The surface in question is a patch of strands, loops and helix, mixing greasy and charged side chains, on COA94_00010, a UPF0235 protein from a Rickettsiales bacterium. The binder is a nanobody, numbered sequentially along its chain. Every structure and binding effect here is computed; nothing is measured.

The target: MPKIALKVKAGARQNSINGIIEIDNKPYLKLSIKSSPEKGKANKMIIDFLAKEWGMRKSDLTIISGKTSQYKILHIKEP

The starting nanobody: QVQLQESGGGLVQAGGSLRLSCAASGRTFSLALMGWFRQAPGKEREFVTAINILLDSTNYADSVKGRFTISRDNAKNTAYLQMNSLKPEDTAVYYCAGDAGIRSSMSPDAAYWGQGTQVTVSS

Computed backbone of the complex, before any changes:
Amino acid sequence: MPKIALKVKAGARQNSINGIIEIDNKPYLKLSIKSSPEKGKANKMIIDFLAKEWGMRKSDLTIISGKTSQYKILHIKEP
Amino acid sequence: QVQLQESGGGLVQAGGSLRLSCAASGRTFSLALMGWFRQAPGKEREFVTAINILLDSTNYADSVKGRFTISRDNAKNTAYLQMNSLKPEDTAVYYCAGDAGIRSSMSPDAAYWGQGTQVTVSS
């Protein structure tokens, strides 16, 4: 069951995938998210944005770690 | 925009080996998914293999499992296909393909394609 690491910049002008960066030999997907960093607002927008970008159902994506941090773990329901 | 360029194709005898390379350039954003398709004359393009570095996953078509190995050098944005124990049925034009994010497994409508490199395996 895939998990990916995210590095999220909240309060951006646009939602975007900004690439992959390695931190301590671990890949992170860099994201910019329009929403403010307040609690569930950014996390909901991340899910909505990635589901649309990847053609997936929102229910297939869950933030399982880092809900209040710029460093998050996203669980992706197995294809 | 991303450009993909294959190299390493050629003529080889059955049982031999070849190594293909696919260099990505442009706005690569370190493409998460890279892979290979092939097309023999008169046949539809078929999936060979893909690697996704974000998911740390590889997939192979049944026809090449155990013989082909995909790898990737992220610093160079280059994918490699090591082809061993080649058979005449492996003869095809090999296309590199790339896609961003997690968009599911590599499919025939991938976002980026190379020009193709001919692999010919003689008996």

The starting design is our first working design. It has no reliable pose, so its contacts are unknown.

The first candidate puts leucine in place of Phe29 in the binder's CDR1 loop and aspartate in place of Leu54 in CDR2. With these mutations, the binder is predicted to grip worse. No pose emerges to explain why.

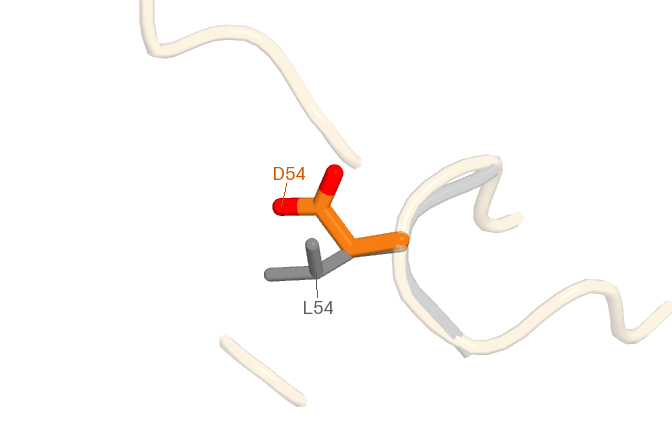
Aspartate in place of Leu54, with the old binder overlaid on the new pose and no target residue near enough to draw; close-ups show old side chains gray, new ones orange and target residues blue. Throughout, dashed lines are the polar contacts of just the one model drawn; only those that persist from model to model count as bonds in the text.

Leucine in place of Phe29 returns, alongside lysine in place of Ser30. Compared with the working design, the pair produces equivalent predicted binding, still without a settled pose.

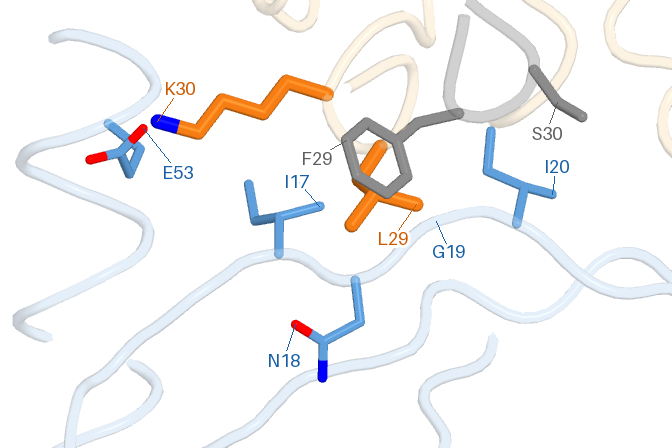
Leucine at 29 and lysine at 30, with target Ile17, Asn18, Gly19, Ile20 and Glu53.

Given leucine in place of both Phe29 and CDR3's Gly101, the model expects unaltered binding. The pose stays uncertain.

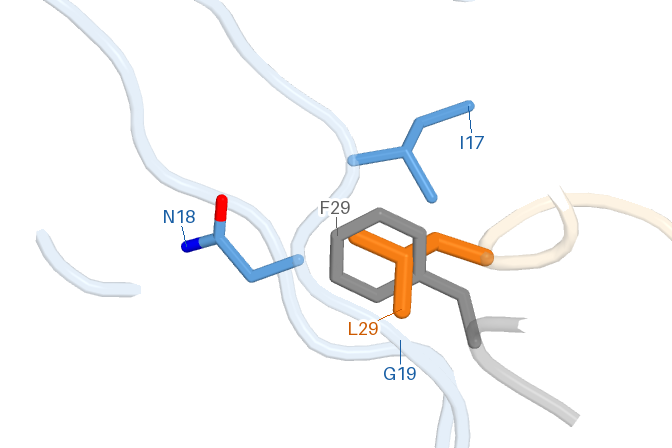
Leucine in place of Phe29, with target Ile17, Asn18 and Gly19.

With proline in place of Leu54 and tryptophan in place of CDR3's Ile102, the predicted grip is worse. Both weaker candidates so far give up Leu54, a tentative hint that it matters.

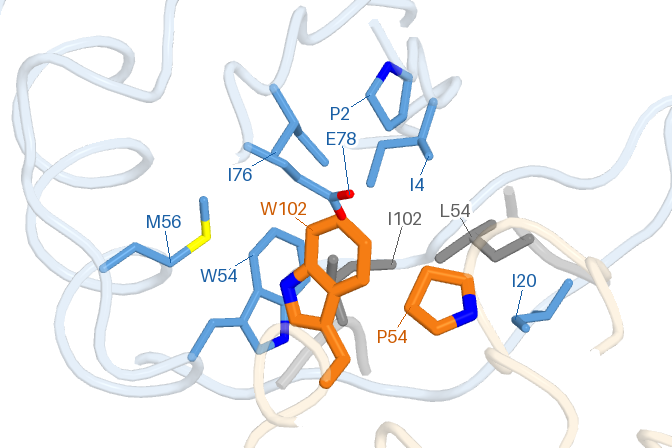
Proline at 54 and tryptophan at 102, with target residues including Ile4, Ile20, Trp54 and Ile76.

Leucine in place of CDR2's Ile53, with serine in place of CDR3's Arg103, produces looser predicted binding. There are no trustworthy contacts to apportion the blame.

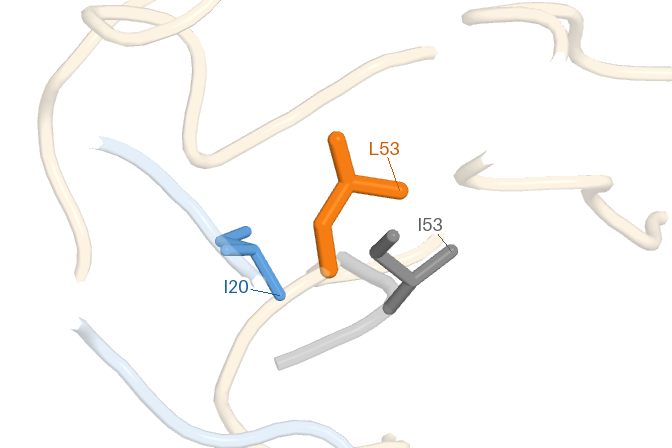
Leucine in place of Ile53, with target Ile20.

Given valine in place of Ile102 alone, expected binding is about unchanged. Trimming one carbon leaves the pose unresolved.

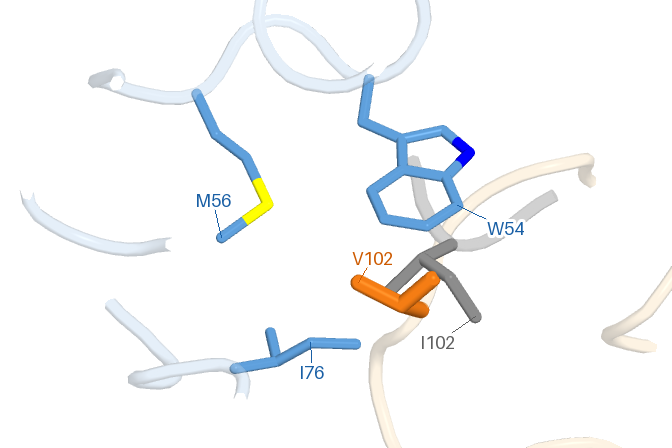
Valine in place of Ile102, with target Trp54, Met56 and Ile76.

Next, leucine goes in place of both Ile53 and Asp56 in CDR2. This binder is predicted to grip better, and it becomes the working design. A credible pose appears, with Leu53 against the target's Ile20 and Leu56 against its Pro27. CDR2 now has four consecutive leucines, which plausibly suit this greasy surface better than a stretch ending in a charge.

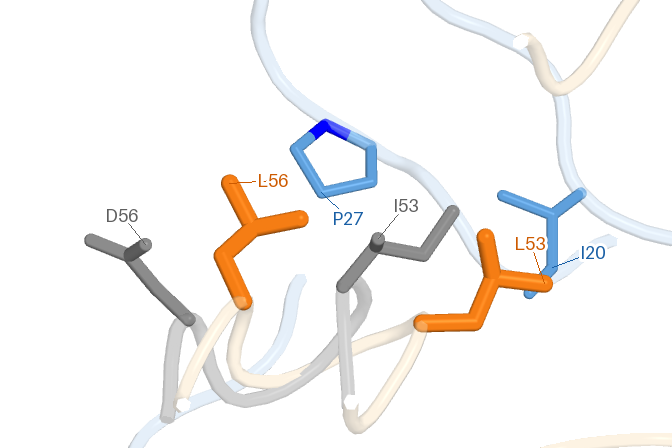
Leucines at 53 and 56, with target Ile20 and Pro27.

Now isoleucine goes in place of Leu53, which rests on the target's Ile20, and glycine in place of Leu55, which rests on its Pro2 and Ile4. The pair produces far looser predicted binding, and the pose dissolves. Glycine has no side chain to cover that patch, though the reversal at 53 may contribute.

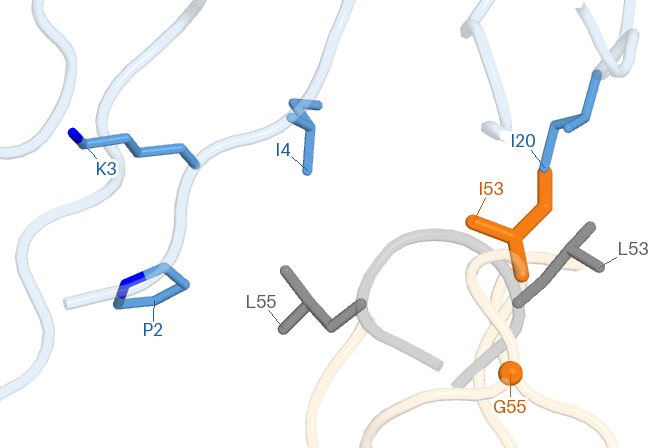
Isoleucine at 53 and glycine at 55, overlaid on the earlier pose, with target Pro2, Lys3, Ile4 and Ile20.

In CDR1, Phe29 lies against the target's Ile17 and Asn18, while Ser30 and Leu33 make no lasting contact. Given serine, glycine and isoleucine in their respective places, the model expects greatly improved binding, and all three carry forward. Ser29 keeps touching Asn18 and hydrogen-bonds to the backbone of Ile17; the other two stay out of steady contact. A small polar residue may suit this exposed strand backbone better than a ring, but the credit cannot be divided.

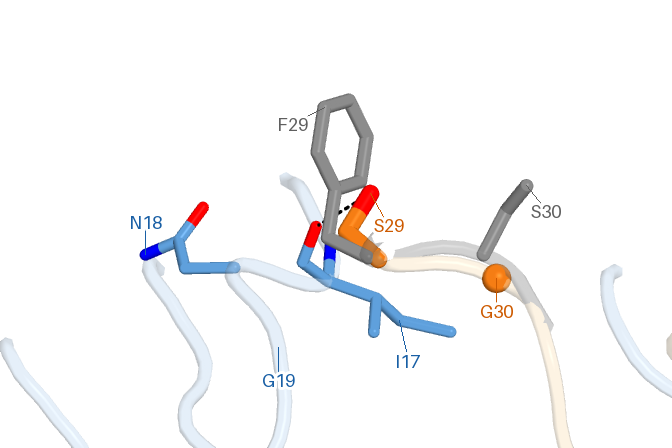
Serine at 29 and glycine at 30, with target Ile17, Asn18 and Gly19.

The next candidate has isoleucine in place of Leu55, which covers the target's Pro2 and Ile4, and leucine in place of Gly101, which grazes its Trp54. The predicted grip is far worse, with no dependable pose. Isoleucine branches close to the backbone and may fit poorly at 55, or the bulk at 101 may interfere.

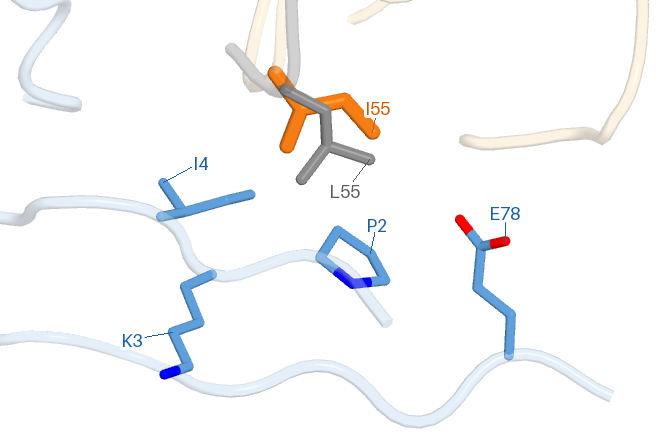
Isoleucine in place of Leu55, with target Pro2, Lys3, Ile4 and Glu78.

In CDR3, lysine goes in place of Ala100, arginine in place of Gly101 and glycine in place of Ser104. The first two old residues only brush the target's Trp54, and the third has no steady partner. The trio produces tighter predicted binding and joins the working design. Lys100 still just brushes Trp54, and the other two make no lasting contact. However, the binder's Arg103 gains contact with the target's Glu78 while Leu53 leaves Ile20, so the benefit may come from a shift in how the loops sit.

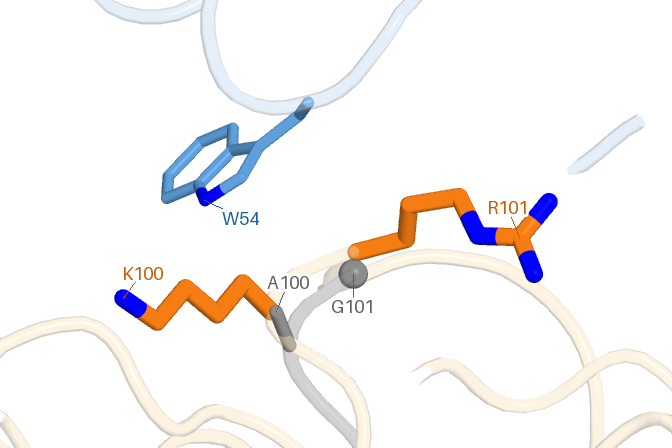
Lysine at 100 and arginine at 101, with target Trp54.

Back in CDR1, Ser29 hydrogen-bonds to the backbones of the target's Ile17 and Gly19 and touches Asn18, while Gly30 skims Ile17 and Leu31 skims Ile20. Given asparagine, aspartate and glycine in their respective places, expected binding is diminished. Asn29 loses the hydrogen bonds, and Asp30 meets Ile17 but sits near the target's Glu53, a likely source of repulsion. Gly31 still skims Ile20. Elsewhere, Leu53 regains Ile20, but Leu55 loses the target's Lys3 and Arg103 loses Glu78.

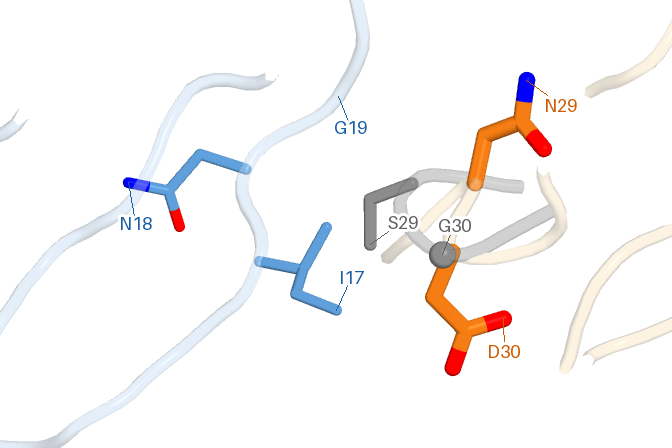
Asparagine at 29 and aspartate at 30, with target Ile17, Asn18 and Gly19.

Next come serine in place of Gly30, arginine in place of Leu54 and serine in place of Arg103. Gly30 skims the target's Ile17, and Leu54 nestles among Ile4, Ile20 and Leu29. Arg103 lies against Met56, Glu78 and Pro79, forms a salt bridge with Asp60 and hydrogen-bonds to the backbone of Lys77. With these mutations, the predicted grip is far worse and the pose is lost. Pushing a charge into a greasy cluster and removing a salt bridge could each be costly.

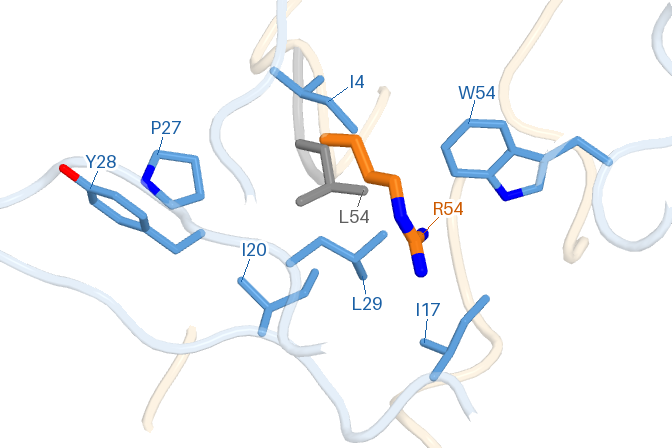
Arginine in place of Leu54, overlaid on the earlier pose, with target residues including Ile4, Ile20 and Leu29.

Threonine in place of Ala32, a CDR1 residue with no steady contact, produces tighter predicted binding and is kept. Thr32 just reaches the target's Trp54. This lone mutation earns the credit, though so light a touch hardly explains the gain.

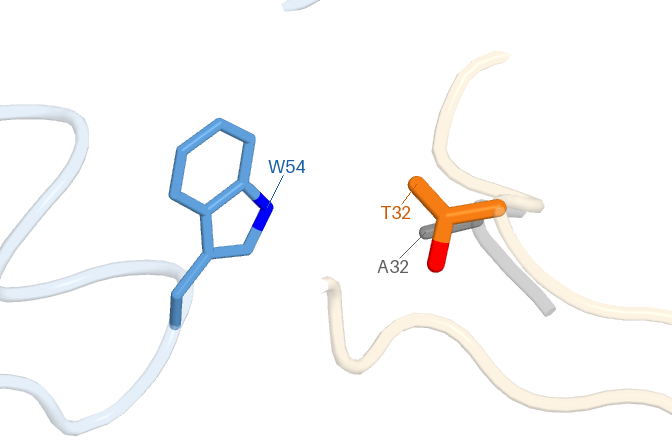
Threonine in place of Ala32, with target Trp54.

Leu55 covers the target's Pro2, Lys3 and Ile4, and Arg103 still holds its contacts around Asp60. Given aspartate in place of Leu55 and tryptophan in place of Arg103, the model expects greatly diminished binding. Asp55 only grazes those three residues, and Trp103 only grazes Glu78. Aspartate is probably too short and polar for its patch, and tryptophan cannot form the salt bridge.

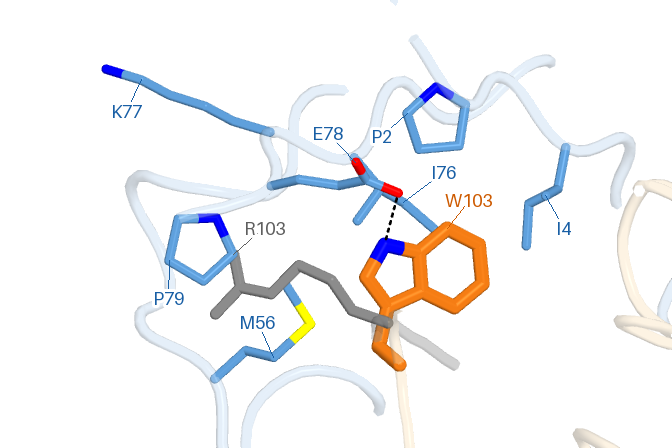
Tryptophan in place of Arg103, with target residues including Met56, Lys77, Glu78 and Pro79.

Another candidate puts methionine in place of that same Leu55 and leucine in place of Met106, a CDR3 residue without a steady partner. The binder is predicted to grip better, and both mutations stay. Met55 keeps Pro2 and Ile4 and trades Lys3 for the target's Ile76, while Leu54 gains Pro27. A long, flexible, nonpolar chain may fit here best, although Leu106, still out of contact, could help indirectly.

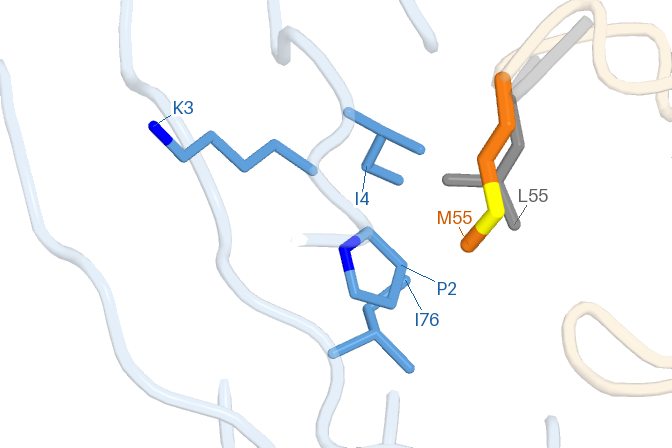
Methionine in place of Leu55, with target Pro2, Lys3, Ile4 and Ile76.

That candidate is the best overall, with a confidently modelled interface and far better predicted binding than the start: QVQLQESGGGLVQAGGSLRLSCAASGRTSGLTIMGWFRQAPGKEREFVTAINLLMLSTNYADSVKGRFTISRDNAKNTAYLQMNSLKPEDTAVYYCAGDKRIRGSLSPDAAYWGQGTQVTVSS

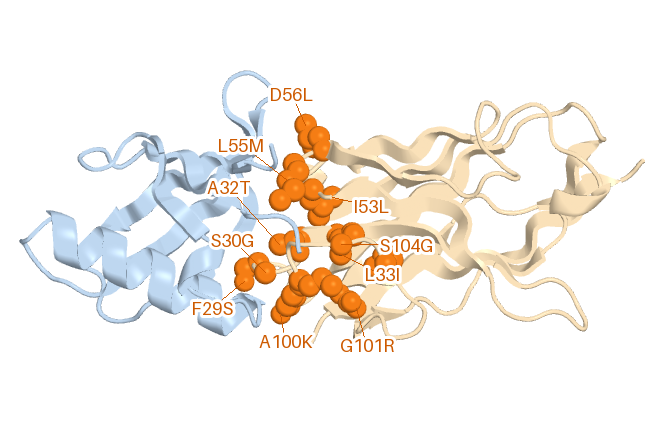
The final complex, with the target pale blue, the binder pale orange and side chains that differ from the start as orange spheres.

For this target, the predictions favor a greasy CDR2: leucines at 53, 54 and 56 and methionine at 55, together covering the target's Pro2, Ile4, Ile20, Pro27, Leu29 and Ile76. The binder's Ile102 extends that cover to the target's Trp54, which threonine at 32 also seems to suit.

Around this core they favor polar anchors: a small serine at 29 for the backbone of Ile17 and Gly19, and arginine at 103 for Asp60 and the backbone of Lys77. The framework's Arg72 and Asn74 engage the target's Glu22, though neither is tested by mutation.

They disfavor charge or proline at 54; glycine, aspartate or isoleucine at 55; an acid at 30; and replacing Arg103. Each of those warnings comes from combined mutations, so treat it as an inference.